Side-chain swaps in an antibody Fv against an HMA domain

The starting design is an antibody Fv modelled against an HMA domain-containing protein from Bacteroidota. Its VH loops lie mainly along a target strand and the neighbouring loops, while its VL loops cover the start of a helix and the loops beside it. Every structure and outcome here is a computed prediction, and none has been measured.

Target: MKTSKFKTNAKCGGCVARIGEKLDKMIPGQQWDIDLTTPERILTVTSDEPDDKIVAAVVDAGYKAEKL

Starting design: VH: EVQLVQSGAEVKKPGESLKISCKGSGYTSNRYWIGWVRQMPGKGLEWMGYIAMSNLGTRYSEKFKVQVTISADKSISTAYLQWSSLKASDTAMYYCARGALGSGEVNAYAVWGQGTLVTVSS VL: DIVMTQTPLSLSVTPGQPASISCRSSQSVVDVAGYTYLHWYLQKPGQSPQLLIYEVSNRASGVPDRFSGSGSGTDFTLKISRVEAEDVGVYYCMQLLEVPLTFGQGTKVEIK

Predicted complex (target, then binder):
């Protein structure tokens, strides 16, 4: 179990909802958060999943993620 | 079911402080944000800012950034709008509205409080 | 800031007749994934705003099918196929893509 942070291009609550749909299938429960109040729009994930699968889920939702 | 209940009307004098509240109920997640919207008498709607209930992060319209403070108490699902020194020009109706994760409808400010009328006069 | 411009600002309609309200944004309100965060609200006299249409064309729960939305990019339209007395109030478009979130000026709809 580790915590990973990613920069995203999410802008709004709708963006977060779409990303969350994909993430919730992979890491059920509330083990992630996207902070829309910073310019980086930081996604924080606490899970056993590899970073590349998290990035892939964000990309599958139509957005971008970059590991910090 | 999902409701936002705002604190009651306020009559104040210039220079006084004020904190009004917006209490939510009928939902089980903290994955939502509360926006504050001002409506001056006879005027349209102006978005002031929001607070994300998951992390208490705030964003403001530049116009209101130094005029008000938005805060929340997660333990009682309540957001606040606060002035340190009211002006007569702060006289308005203030609404809170909720956006949440879910279908696009709930993200679109689908739930509104009843409004809090703030009157500031000498 | 994305400026939302509504026309007309006031509309007087005979009951049973159609009404049409235009909303134009100064910039695209479409996100990188192709979703459009343009919504319509009605504020009836003495009431809080209520959501009518979300994401351009989807009716909110409980909204009659005489209300419809359309548009793309920067140009959007709300239509009421047959205006009823209960439809009076001020209609606002709103964009929820970029902070500051912004409303149009409002269109007051009255029955004549």

Residues are numbered sequentially along each chain, not by an antibody scheme. Binder residues carry VH or VL, and the rest belong to the target. VH R31 lies against target W32, VH S54 and VH N55 hydrogen-bond to D33, and VH L101 rests on V16 and A17. VL surrounds target K11, R18 and Y63. Each mutant is made from the working design, the best so far, and compared with it.

The first mutant is VH R59G. The arginine hydrogen-bonds to the backbone of target L36 and touches T37, though it lies near the like charge of R41. The swap is expected to reduce affinity and is dropped. The mutant cannot be placed reliably on the target; a side chain long enough to reach this loop probably matters more than relief from repulsion.

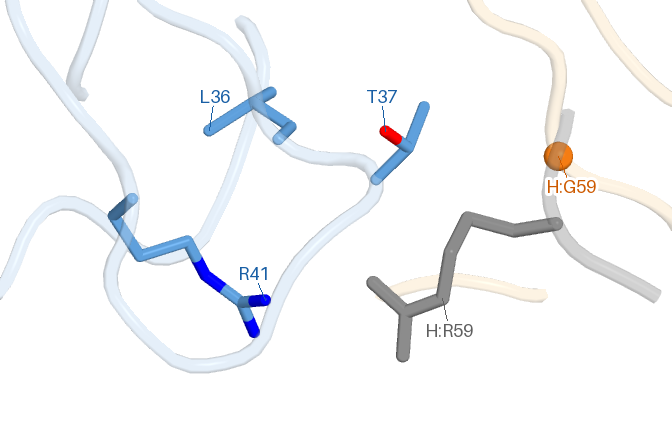
VH R59G near target L36, T37 and R41, with the old side chain gray, the new one orange and target residues blue. Each close-up shows one of several predicted models, with close polar atoms joined by dashes; the text goes by what most predictions agree on, which may be fewer bonds.

VH W33S, VL Y35E and VL L96W come together. The tryptophan covers target G13, the tyrosine lies against R18, and the leucine grazes C12. This mutant is expected to be a weaker binder and is set aside. Its pose is uncertain, and either lost aromatic packing or added bulk near C12 could be responsible.

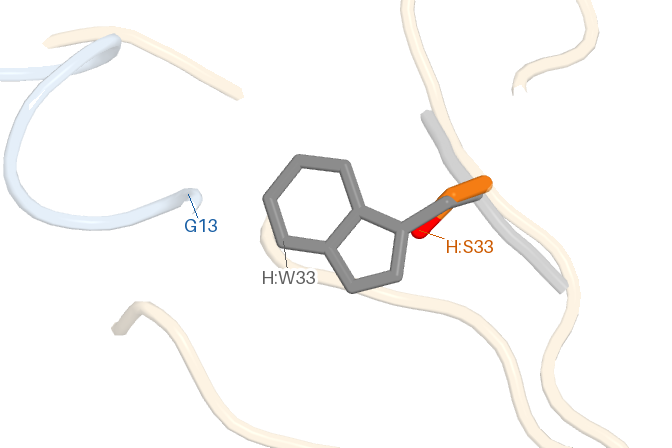
VH W33S near target G13, overlaid on the working design's pose.

VH S29Y replaces a serine that hydrogen-bonds to target Q30. Predicted affinity is about the same, so serine stays. The tyrosine rests against Q30, apparently trading a polar contact for packing of similar worth.

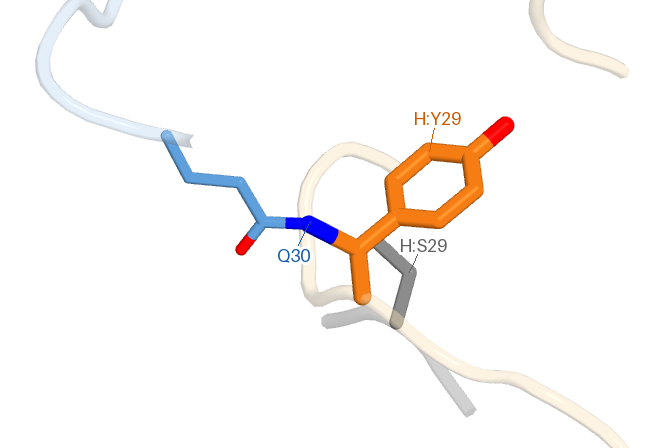
VH S29Y beside target Q30.

VL V32P changes a CDR-L1 valine that touches target Y63. The swap is predicted to stabilize the complex and enters the working design. Proline keeps Y63 and also reaches N9 and K11. Those contacts need not be the cause, since removing the branched valine may itself let the loop sit more comfortably.

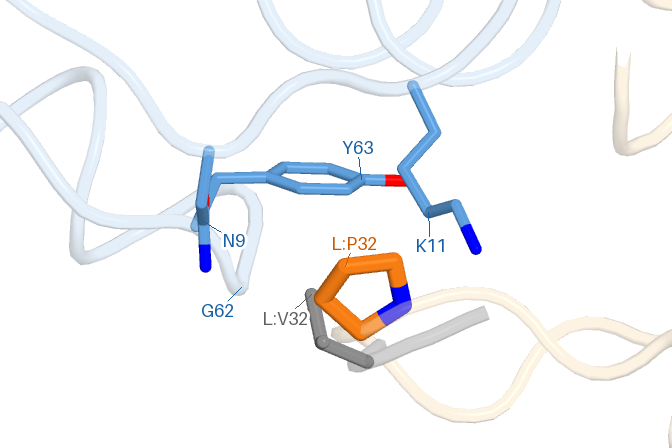
VL V32P among target N9, K11, G62 and Y63.

The next mutant combines VH S103K, VH V106H and VL Y35E. The serine brushes target E21, the valine has no lasting target contact, and the tyrosine lies on R18. Together the swaps are expected to reduce affinity, and none is kept. The lysine forms a salt bridge with E21 and the glutamate with R18, while the histidine finds no steady partner. These attractive contacts do not explain the loss, though exposed salt bridges often fail to repay the cost of shedding water.

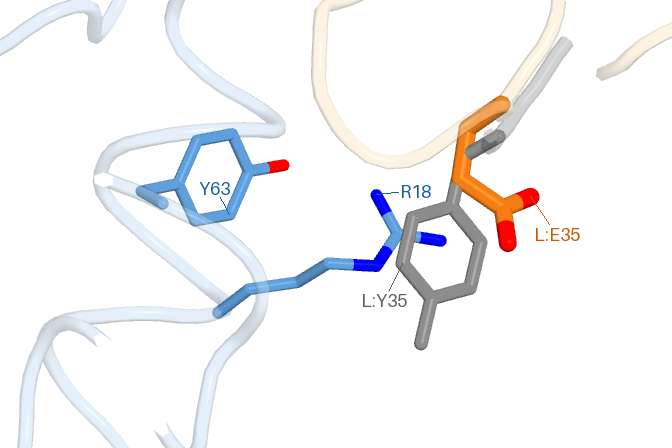
VL Y35E with target R18 and Y63.

VL Y37E replaces a tyrosine that touches target C12 and G14 and hydrogen-bonds to R18. The mutant is expected to be a stronger binder and becomes the working design. Glutamate stays against C12 and makes a salt bridge with R18, and VL D31 now pairs with R18 too. Acidic groups at these positions seem well placed to complement the arginine.

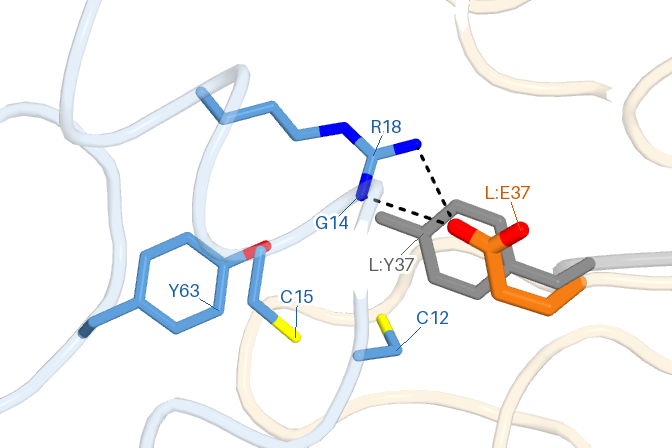
VL Y37E with target C12, G14, C15, R18 and Y63.

VH R31F, VH S54Y and VL A33F each introduce a ring. The arginine lies on target W32 and hydrogen-bonds to its backbone, the serine bonds to D33, and the alanine sits against G62 and Y63. The combination is predicted to destabilize the complex greatly and is discarded. No trustworthy pose emerges, but lost hydrogen bonds and crowding are both plausible causes.

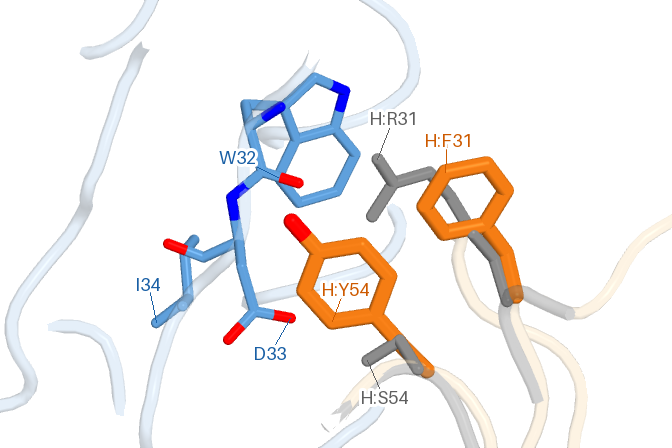
VH R31F and VH S54Y near target W32, D33 and I34, overlaid on the working design's pose.

Another mutant carries VH R31Y, VH N55S and VL A33L. It alters the same arginine at target W32 and alanine at G62 and Y63, plus an asparagine that hydrogen-bonds to D33. A much weaker binder is expected, so the working design stands. The pose is again unresolved. The swaps may disturb polar contacts along the strand or overfill the alanine's space, and none can be singled out.

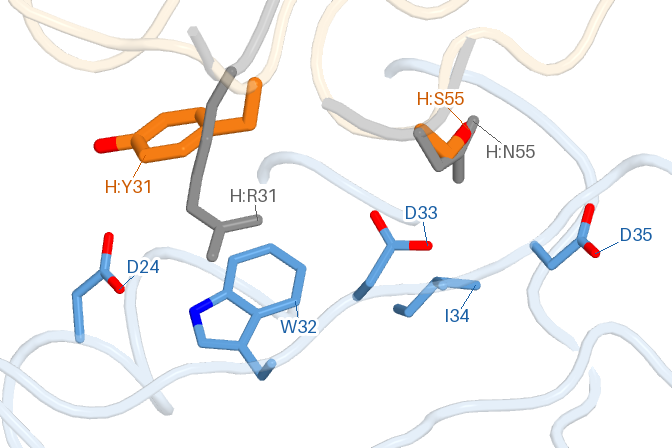
VH R31Y and VH N55S near target W32, D33 and D35, overlaid on the working design's pose.

VH R31E changes only the arginine that holds target W32, reversing its charge. This is expected to reduce affinity sharply, and arginine is retained. Glutamate still touches W32 but cannot donate the backbone hydrogen bond, and it brings negative charge close to D33. Both effects probably contribute.

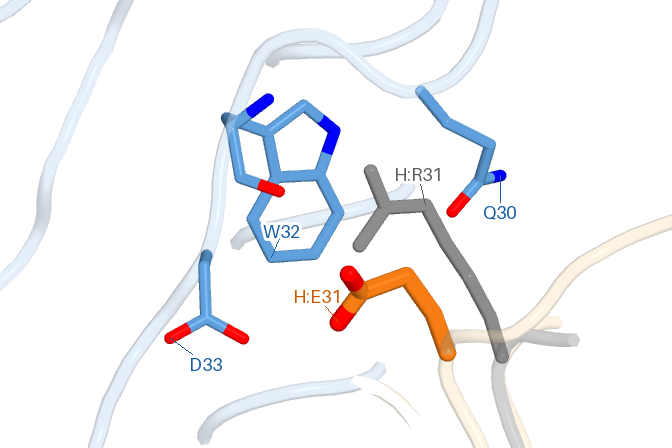
VH R31E with target Q30, W32 and D33.

VL E98Q neutralizes a glutamate that forms a salt bridge with target K11. The predicted stability of the complex hardly moves, and glutamate stays. Glutamine lies against K11 and hydrogen-bonds to it, which suggests that a neutral polar partner is enough here.

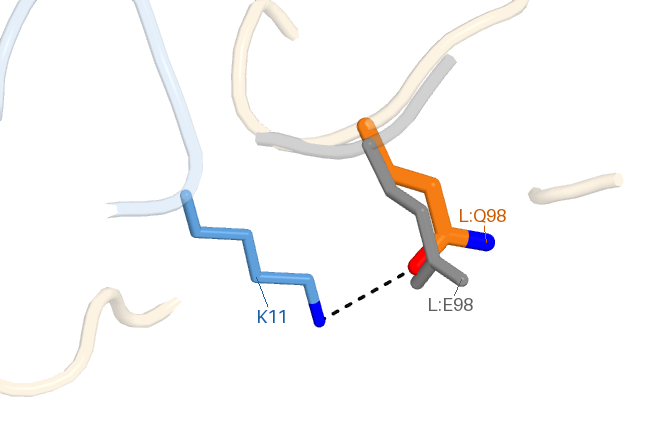
VL E98Q beside target K11.

VH R59K, VH G99M and VH G102E are made together. The arginine contacts target T37 and the L36 backbone, VH G99 has no steady partner, and VH G102 skims A17. These swaps are expected to enhance affinity greatly, and all three join the working design.

Lysine keeps T37 but gives up the backbone bond, methionine just reaches G13, and glutamate sits near the like charge of D24. Elsewhere, VH W33 gains target L36, VH S103 settles against E21, and VH L101 exchanges A17 for G13. The benefit may come from this wider repacking, but no single swap can take the credit.

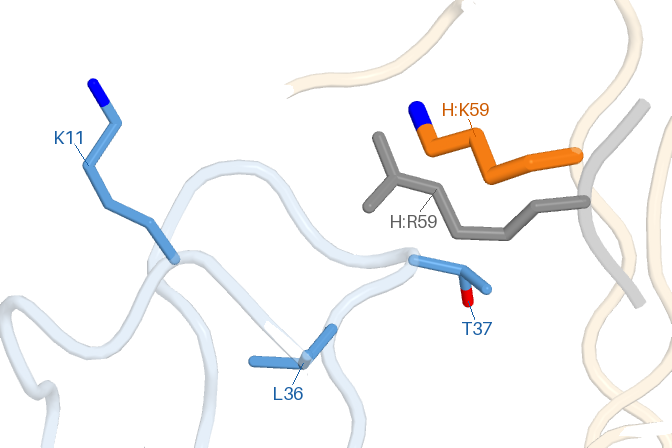
VH R59K with target K11, L36 and T37.

The next mutant joins VH R31K, VH L101Y and VL D31G. The arginine now bonds to the backbones of target G29 and W32, and the leucine covers G13 and V16. The aspartate touches C15, pairs with R18 and hydrogen-bonds to Y63. The set is predicted to destabilize the complex severely and is not kept. Lysine preserves the arginine's contacts and tyrosine adds A17, but glycine loses hold of the target. The missing aspartate and the ring's bulk on the helix are both suspects.

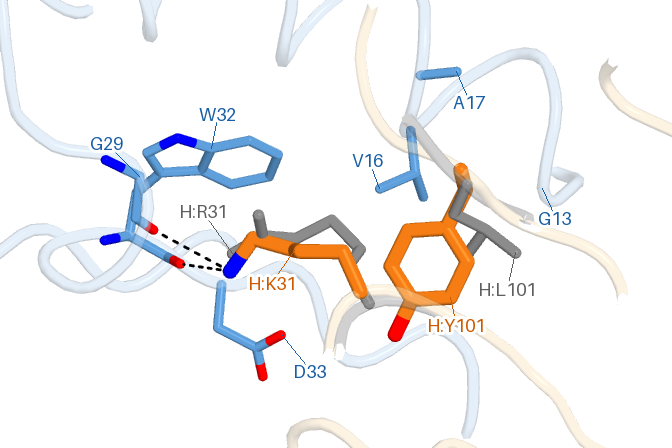
VH R31K and VH L101Y with target G13, V16, A17, G29 and W32.

VH N55T, VH L101Y and VL L97I alter residues that meet target D33, the G13 and V16 patch, and K11, respectively. This mutant is expected to be a far weaker binder and is dropped. Threonine loses the hydrogen bond and scarcely reaches D33, tyrosine covers the same patch, and isoleucine adds C12. The lost bond or a poorly fitting ring could account for the result.

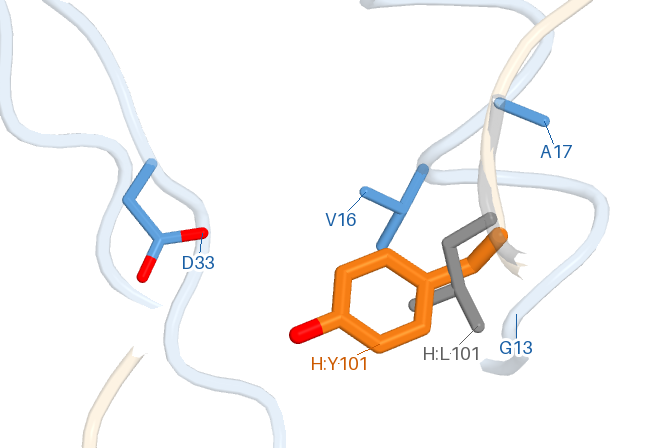
VH L101Y with target G13, V16, A17 and D33.

VL P32A replaces the proline that touches target N9, K11 and Y63. Little change in affinity is expected, and proline remains. Alanine keeps only Y63, while VH Y50 picks up T37 and VH N55 picks up D35. These gains may compensate, or the position may simply suit a compact residue without valine's branch.

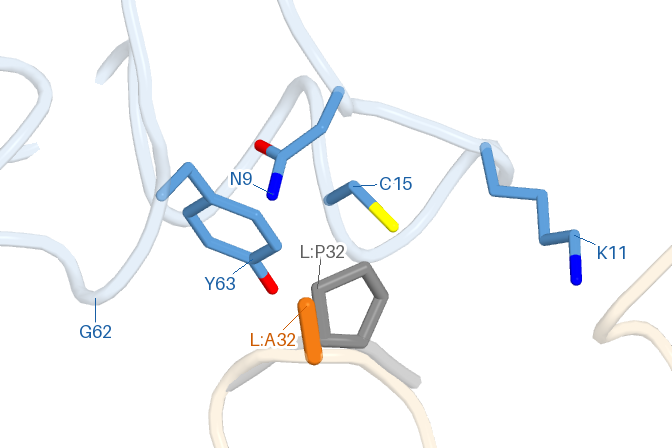
VL P32A among target N9, K11, C15, G62 and Y63.

VH L101F changes only the leucine on target G13 and V16. The swap is expected to reduce affinity substantially, so leucine stays. Phenylalanine keeps both partners and adds A17, so lost contacts are not the explanation. A rigid ring may fit this helix less well than leucine does, which would also agree with both mutants carrying tyrosine here.

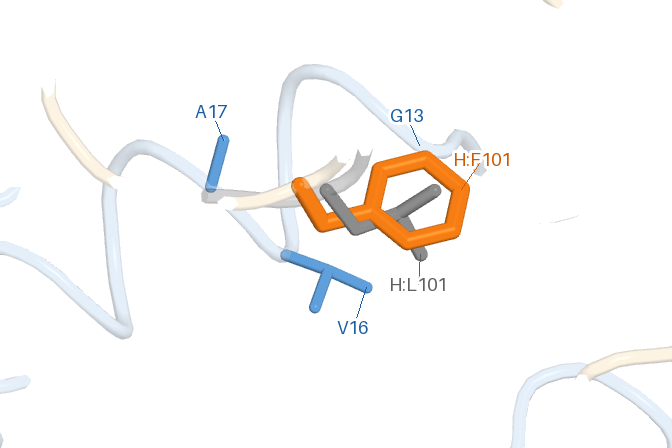
VH L101F against target G13, V16 and A17.

VL Y35Q replaces the tyrosine lying along target R18. The mutant is predicted to bind about as well, and tyrosine is kept. Glutamine also rests against R18, suggesting that this contact does not require a ring.

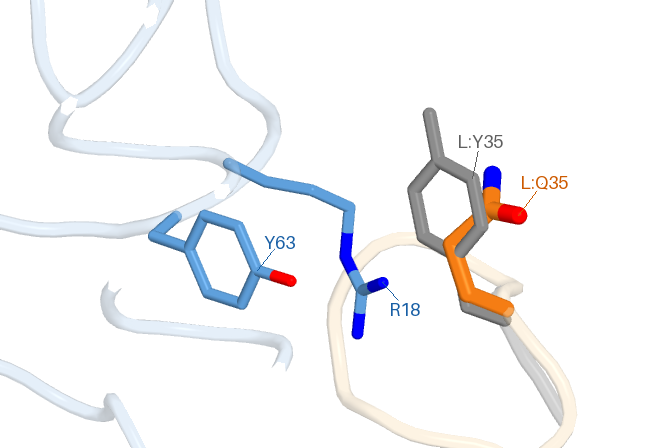
VL Y35Q with target R18 and Y63.

The best design overall carries VL V32P, VL Y37E, VH R59K, VH G99M and VH G102E. It is expected to be a far stronger binder than the start, and its interface is modelled with confidence.

Final design: VH: EVQLVQSGAEVKKPGESLKISCKGSGYTSNRYWIGWVRQMPGKGLEWMGYIAMSNLGTKYSEKFKVQVTISADKSISTAYLQWSSLKASDTAMYYCARMALESGEVNAYAVWGQGTLVTVSS VL: DIVMTQTPLSLSVTPGQPASISCRSSQSVVDPAGYTELHWYLQKPGQSPQLLIYEVSNRASGVPDRFSGSGSGTDFTLKISRVEAEDVGVYYCMQLLEVPLTFGQGTKVEIK

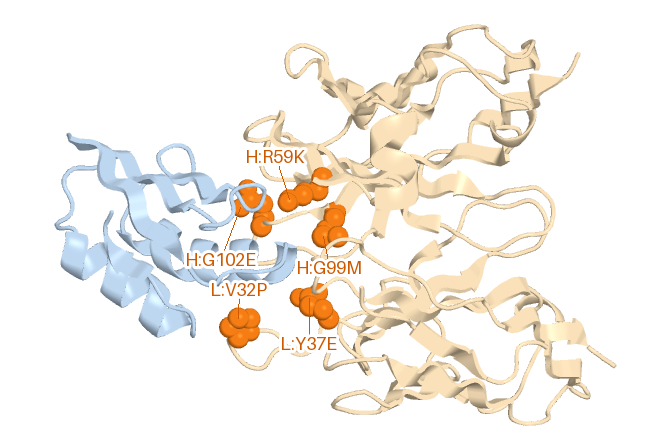
The final complex, with the target pale blue, the binder pale orange and side chains that differ from the start as orange spheres.

Along the target strand, the predictions favor hydrogen-bond donors: arginine at VH 31 for the G29 and W32 backbones, with serine at VH 54 and asparagine at VH 55 facing D33, though the latter two are changed only in combinations. On the helix, they favor leucine at VH 101 against G13 and V16, and glutamate at VL 37, which joins VL D31 and VL E55 around R18. Lysine at VH 59, reaching T37, is favored as a set with VH M99 and VH E102. There is more freedom at VL 32 (proline or alanine), VL 35 (tyrosine or glutamine) and VL 98 (glutamate or glutamine).

The clearest things to avoid are an acid at VH 31, a ring at VH 101 and glycine at VH 59. Bulk at VL 33, glutamate at VL 35 and removal of VL D31 or VH W33 are also suspect, but only on the evidence of combined swaps. An added contact or salt bridge does not by itself make a better predicted binder against this target.